The binder covers a mostly helical surface on a winged helix-turn-helix domain-containing protein from Pseudomonadota. Two helices and the loop between them present a mixture of charged, polar and nonpolar side chains, with a neighboring strand and loop at the rim. The binder is an antibody Fv.

Target sequence: MSEIIGTNAGTIWRYLDKHGPTTVAKLIRETGVDEKTIQRSIGWLAQEDKVTIELVNRAETIALK

Starting Fv: VH: QVQLQQSGAELVRAGSSVKMSCKASGYTFTNYLMNWVKQRPGQGLEWIGYINPKNGETSYNEKFKGKTTLTVDRSSSTAYMQLRSLTSEDAAVYFCARENLLLLLGVDEKTISWGQGTTLTVSS VL: DIQMTQTTSSLSASLGDRVTISCRASQDIIRFLNWYQQKPDGTVKLLIYYASSLASGVPSRFSGSGSGTDYSLTISNLEHEDIATYFCQQDTGGRWTFGGGTKLEIK

Folding the sequences together gives this model.
Amino acid sequence: MSEIIGTNAGTIWRYLDKHGPTTVAKLIRETGVDEKTIQRSIGWLAQEDKVTIELVNRAETIALK
Amino acid sequence: QVQLQQSGAELVRAGSSVKMSCKASGYTFTNYLMNWVKQRPGQGLEWIGYINPKNGETSYNEKFKGKTTLTVDRSSSTAYMQLRSLTSEDAAVYFCARENLLLLLGVDEKTISWGQGTTLTVSS
Amino acid sequence: DIQMTQTTSSLSASLGDRVTISCRASQDIIRFLNWYQQKPDGTVKLLIYYASSLASGVPSRFSGSGSGTDYSLTISNLEHEDIATYFCQQDTGGRWTFGGGTKLEIK
């Protein structure tokens, strides 16, 4: 498993813990990480049952469980 | 001290192109997003897009795709915006705005610093 | 696109007054709302982020509130330096959309 994906998954988790539900586009903006890497890191968190992924107003929105 | 020094006022013919600059100093250029915003006289603010100077990635407002190109020169810490095929609708003040990335533990304050603006006038 | 509406385009108030500027989003923006001040000389600065968090260096007489679609900026104890236009802005989807602005004059 890529160290980069794991590191960014941790960053995303901490962001969600502090700021609550957040769109994928916002996560890309706030992390400065490319979309492919962000999506893979979200996938890591989802596989570990750490987040929910829902469409809110046509925006893919990520929240901690 | 963070400074965003934008290039001077432009008077440009309709149909031609213009490239304006935003020179950054007082911070690590590649650690922050650079946004561009349009303001026509007496009107509100309209977001054009951003560029991530670290990797060159851009995100554009759909309205400005095809009209604008955002670039950076990392060696001079300068962001550029090119507008093509100018019309009277492009006459406006254009701002660059530096946006922090909330990447680090213990850093949770949002900061957005604005340049002074560049006035574009379009002649027929 | 998420539309941001500031129904009050201008306000006039006295020094020392308390004013509230409203901003409504066309859909839930989950408190991803910022407030900016644009001085008459054109300079722009961030006042409030995430609906209610005060930006660094901004006086505590500025405050923000709201959730969902309805947000407000409150300015207490108005000072002459508060003459400006105030804009709300959402940033939920990686895009910024701004309200039309509310111009504040002080008598």

Residues are numbered sequentially along each chain; H: marks the heavy chain, L: the light chain, and target residues have no prefix. All structures here are models, and every verdict on binding is a prediction drawn from them rather than a measurement.

In the starting model, the target's Arg29 is surrounded by residues from both antibody chains. CDR-H3 lies across Glu30 and reaches Tyr15, Lys18 and Thr31, while the light chain covers the stretch from His19 to Lys26 and extends to Asn57. Each step is made on, and compared with, the best design so far, called the reference.

The first step, H:L105Y in CDR-H3, is predicted to be neutral. Neither the leucine nor the tyrosine makes a steady contact with the target, so the aromatic ring and its hydroxyl apparently have nothing to act on. The starting design remains the reference.

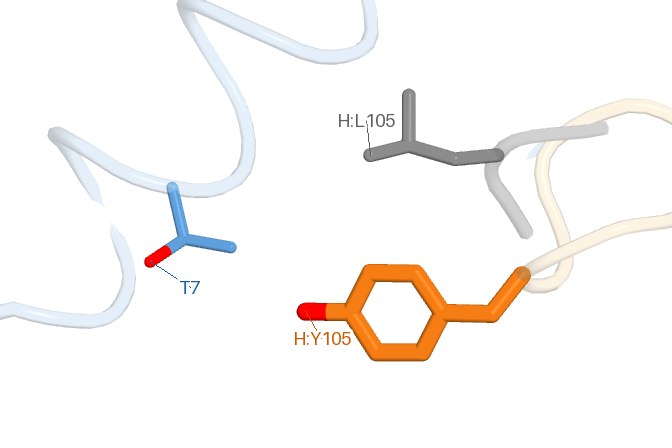
H:L105Y near the target's Thr7, with the old binder laid onto the new pose; in the close-ups the old side chain is gray, the new one orange and target residues blue. Dashes in these pictures mark polar contacts in a single prediction; the description keeps to bonds found in a majority of the models.

H:E57D, in CDR-H2, comes out about level in the prediction. The glutamate only grazes the target's Asp34, and the shorter aspartate has no lasting contact at all. So marginal an encounter between two acids seems to matter little, and H:Glu57 stays.

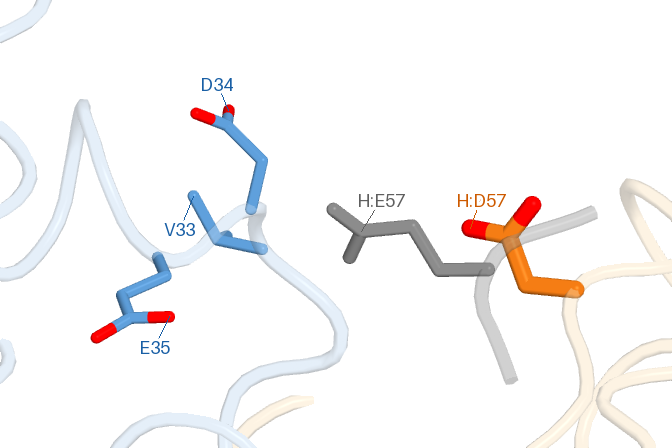
H:E57D beside the target's Val33, Asp34 and Glu35.

H:K110D underperforms in silico. In CDR-H3, H:Lys110 forms a salt bridge with Glu30 while lying close to the like-charged Lys26. The variant cannot be placed on the target with confidence, so its contacts are unknown. Reversing the charge might suit Lys26, but losing the partner for Glu30 probably costs more.

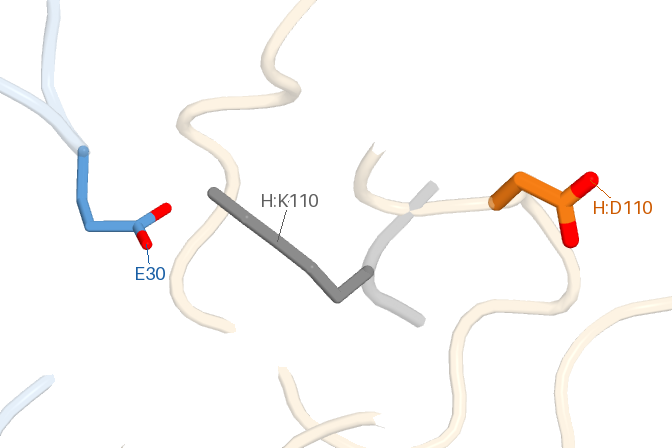
H:K110D and the target's Glu30, with the variant laid onto the earlier design's pose.

With H:L102V, also in CDR-H3, the design comes out ahead in the prediction. Valine keeps the leucine's packing against Tyr15 and Glu30 and adds a backbone hydrogen bond to Glu30. Nearby, H:Leu104 gains a main-chain hydrogen bond to the backbone of the same residue. The shorter, β-branched side chain may let the loop settle closer to the end of the helix. This variant becomes the reference.

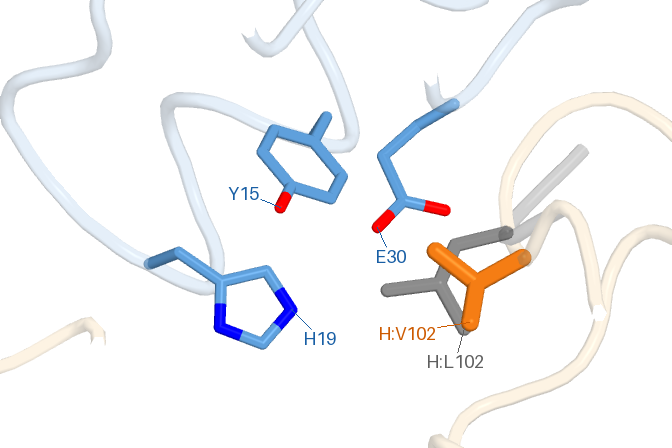
H:L102V with the target's Tyr15, His19 and Glu30.

L:T92L, in CDR-L3, is predicted to be deleterious. The backbone hydrogen bond to Thr23 survives, and the leucine even adds packing against that residue. The contacts therefore do not explain the loss, though they show that extra nonpolar contact is no guarantee of improvement. L:Thr92 is retained.

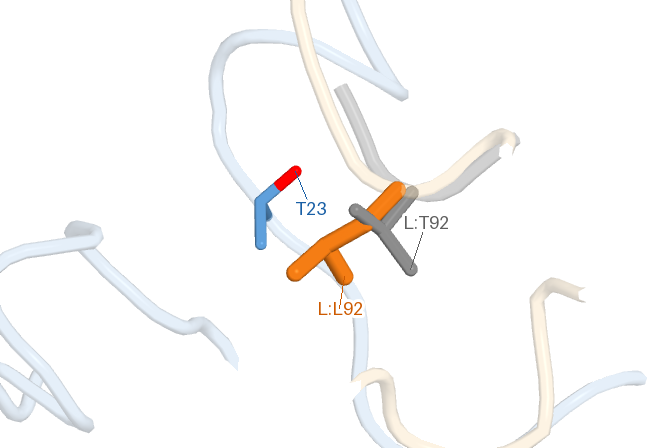
L:T92L beside the target's Thr23.

The CDR-H3 substitution H:E99Y falls far behind in the prediction. H:Glu99 lies against Arg29 and forms a salt bridge with it, despite the nearby negative charge of Glu30. No reliable pose emerges for the tyrosine variant. A bulky, neutral ring cannot supply that ion pair, which is a likely source of the penalty.

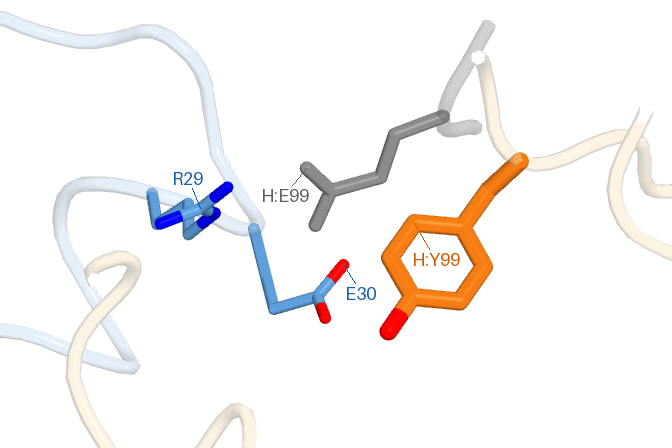
H:E99Y with the target's Arg29 and Glu30, the variant laid onto the earlier design's pose.

L:G93E is predicted to be strongly deleterious. This CDR-L3 glycine lightly brushes Thr23, Ala25, Lys26 and Arg29, and with glutamate the model finds no dependable binding arrangement. An acid might seem well suited to the neighboring basic residues, but the site may have little room for a side chain, or the loop may need glycine's backbone freedom.

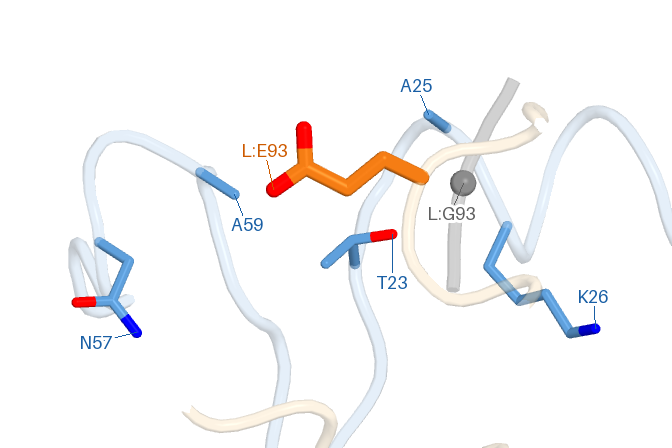
L:G93E with the target's Thr23, Ala25, Lys26, Asn57 and Ala59.

Further along CDR-L3, L:W96Y underperforms the reference in silico. Tryptophan rests against Arg29; tyrosine does so too and adds a hydrogen bond to it. The contacts alone do not account for the decline. One possibility is that the broad indole ring is a better surface for the arginine than the smaller phenol, and the new bond does not make up the difference.

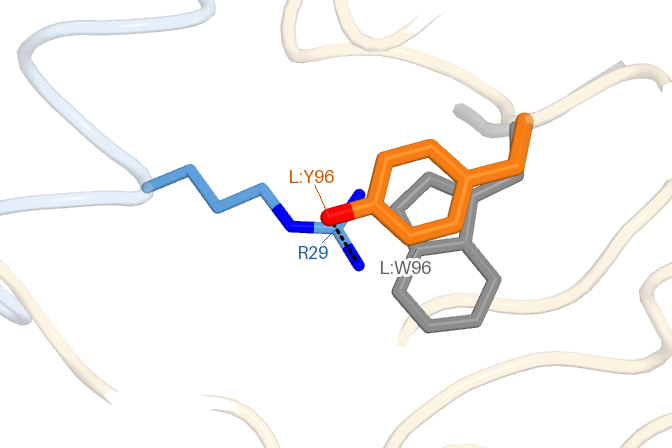
L:W96Y beside the target's Arg29.

L:I30L, in CDR-L1, outperforms the reference by a wide margin in silico. Isoleucine only skims Pro21, whereas leucine packs against it, and across the interface H:Leu104 gains packing on Thr31. The two isomers are equal in size and similarly hydrophobic, so shape is the probable cause: branching one carbon further out seems to fit the proline ring better. The substitution joins H:L102V in the reference.

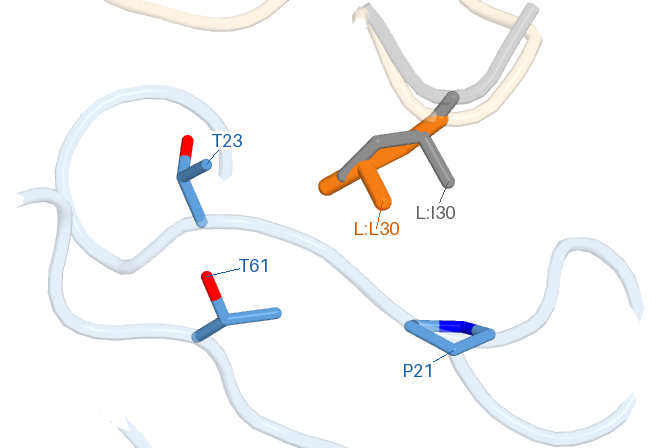
L:I30L with the target's Pro21, Thr23 and Thr61.

H:V102P comes out behind in the prediction. Proline still lies against Glu30, but loses the valine's packing on Tyr15 and its backbone hydrogen bond to Glu30. The main-chain bonds from H:Leu103 and H:Leu104 to Glu30 also disappear, and the acidic L:Asp91 now sits close to that glutamate. Proline has no amide hydrogen and restricts the backbone, which plausibly disturbs this whole segment of CDR-H3.

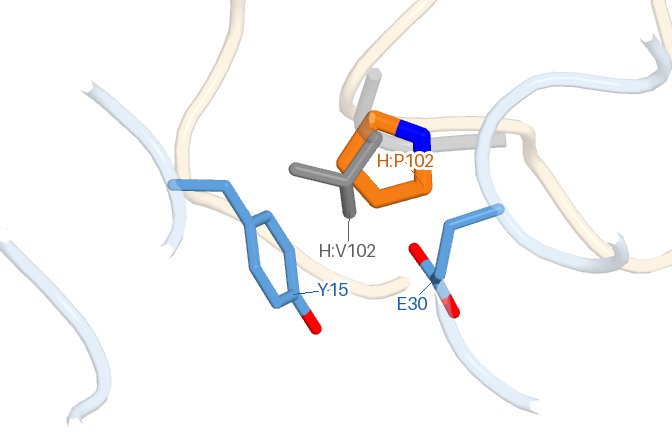
H:V102P with the target's Tyr15 and Glu30.

L:L30P is predicted to be deleterious. The leucine's packing on Pro21 goes, leaving the new proline without a stable target contact. Packing is also lost between H:Val102 and Tyr15, H:Leu104 and Thr31, and L:Phe32 and Thr22, while L:Asp91 approaches the like-charged Glu30. A hydrogen bond from H:Asn52 to the Gly32 backbone and packing of H:Glu99 on Arg29 return, but evidently do not compensate. The pattern suggests that leucine's reach helps seat the whole Fv.

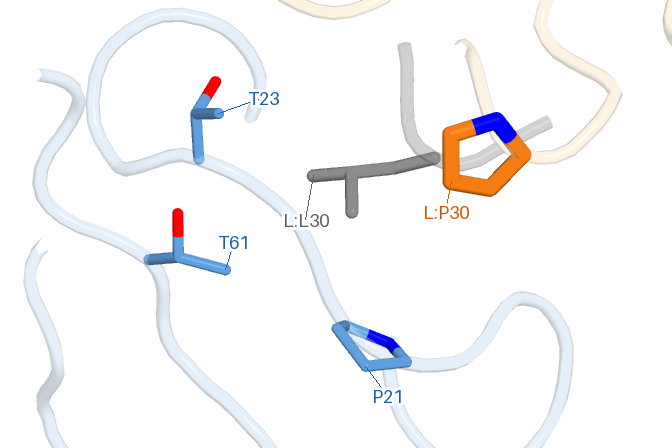
L:L30P with the target's Pro21, Thr23 and Thr61.

H:N35Y, in CDR-H1, underperforms severely in silico. Like the asparagine, tyrosine hydrogen-bonds to Arg29, and L:Asp91 gains a salt bridge to that arginine. However, Arg29 loses its packing with L:Trp96 and its hydrogen bond with the L:Gly94 backbone, and H:Leu104 comes away from Thr31. The large ring appears to rearrange the pocket around the arginine, and H:Asn35 stays.

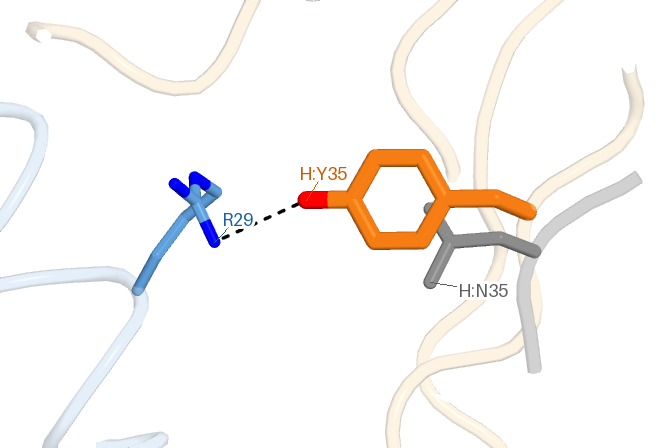
H:N35Y beside the target's Arg29.

L:G94D, in CDR-L3, is predicted to be beneficial. Both glycine and aspartate hydrogen-bond to Arg29 through their backbone, and no new contact explains the gain. A negative charge near the arginine may help at longer range, or the loop may be less flexible, but no salt bridge is seen. The substitution is carried forward into the reference.

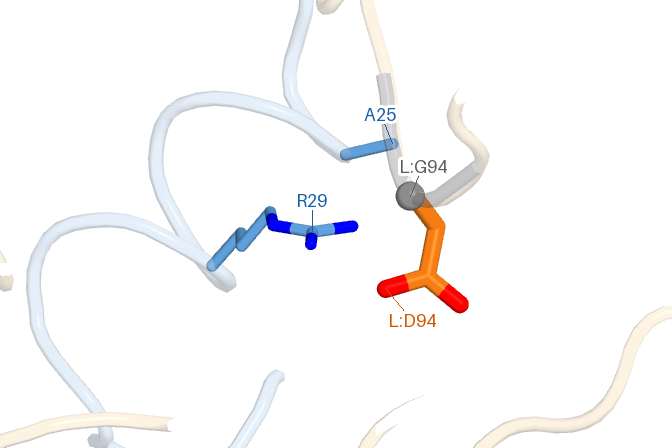
L:G94D with the target's Ala25 and Arg29.

H:E99R comes out far behind in the prediction. It removes the glutamate that forms a salt bridge with Arg29, and the variant has no trustworthy pose. Arginine could in principle pair with Glu30, but it would also bring a positive charge up to Arg29. Together with the tyrosine result, this suggests that the position needs an acid, has little room for a larger residue, or both.

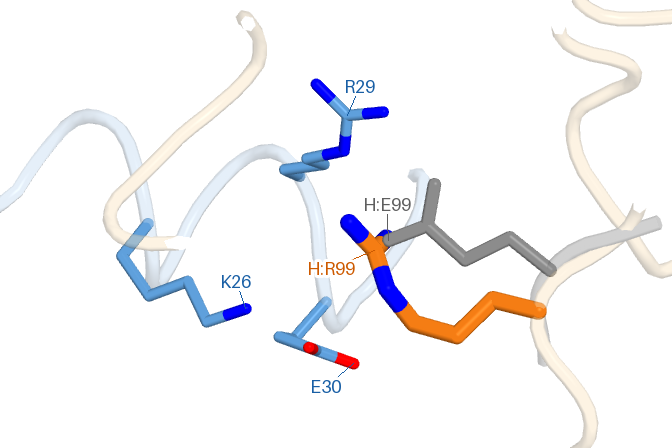
H:E99R with the target's Lys26, Arg29 and Glu30, the variant laid onto the earlier design's pose.

For L:D28E in CDR-L1, the prediction is essentially unchanged. The aspartate has only a glancing contact with Asn57 in the current reference, and the longer glutamate packs against Val56 instead. This rim position seems to accept either acid, and L:Asp28 is kept.

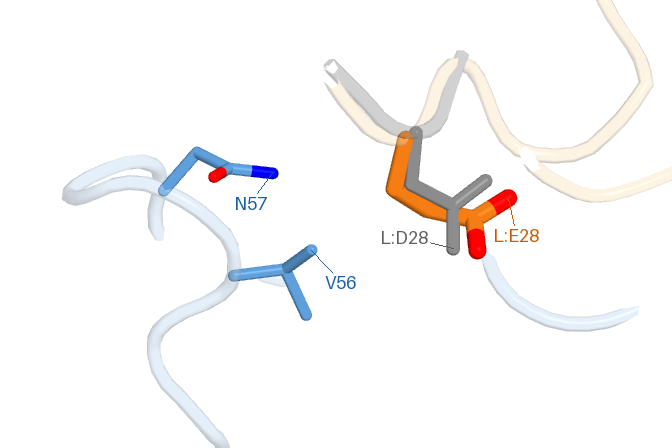
L:D28E with the target's Val56 and Asn57.

L:G93D underperforms in silico. Aspartate keeps the glycine's faint contacts with Thr23, Ala25 and Arg29, loses the one with Lys26, and forms no salt bridge. The penalty is milder than that for glutamate on an earlier reference, which would fit a cramped site. Since only acids are tried here, the effects of size, charge and backbone freedom cannot be separated.

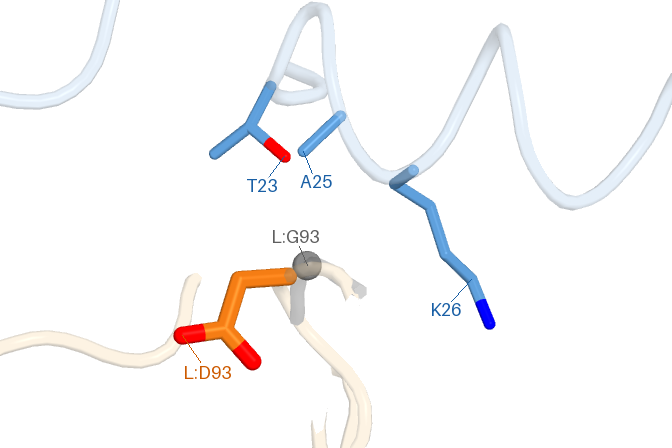
L:G93D with the target's Thr23, Ala25 and Lys26.

The best design overall carries H:L102V + L:I30L + L:G94D. It far outperforms the starting Fv in silico, and its modeled interface is of moderate confidence.

Final Fv: VH: QVQLQQSGAELVRAGSSVKMSCKASGYTFTNYLMNWVKQRPGQGLEWIGYINPKNGETSYNEKFKGKTTLTVDRSSSTAYMQLRSLTSEDAAVYFCARENLVLLLGVDEKTISWGQGTTLTVSS VL: DIQMTQTTSSLSASLGDRVTISCRASQDILRFLNWYQQKPDGTVKLLIYYASSLASGVPSRFSGSGSGTDYSLTISNLEHEDIATYFCQQDTGDRWTFGGGTKLEIK

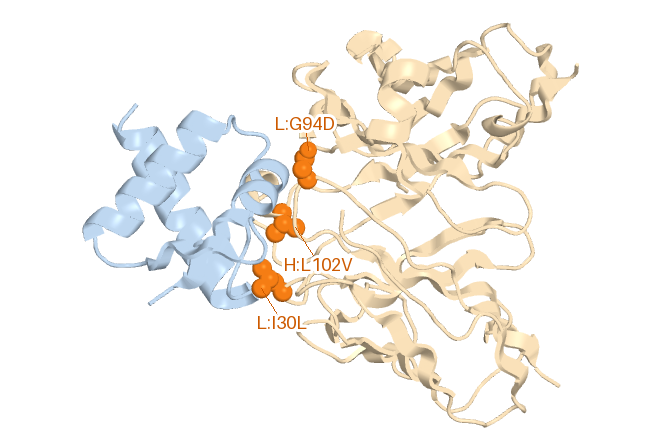
The whole final complex, with the target in pale blue, the binder in pale orange and the side chains that differ from the start as orange spheres.

On this target, the predictions favor a binder organized around Arg29 and Glu30. Arg29 is best served by an acid at H:99, a small polar residue at H:35 and tryptophan at L:96, with aspartate preferred to glycine at L:94; H:Leu33 and H:Tyr50 complete the modeled pocket. Glu30 is best met by lysine at H:110 and by the CDR-H3 main chain from H:102 to H:104, with a compact valine at H:102 that also packs on Tyr15. Pro21 favors leucine at L:30 over isoleucine or proline. The modeled salt bridges from H:Asp108 to Lys18 and from L:Asp91 to Lys26 persist, though neither position is varied.

The predictions argue against bulky replacements at H:35 and H:99, charge reversal at H:99 or H:110, proline at H:102 or L:30, leucine in place of L:Thr92, and acids in place of L:Gly93. The peripheral substitutions at H:57, H:105 and L:28 make little computed difference. The favored changes are modest adjustments that leave the surroundings of Arg29 intact, and an added contact is not by itself a sign of stronger predicted binding.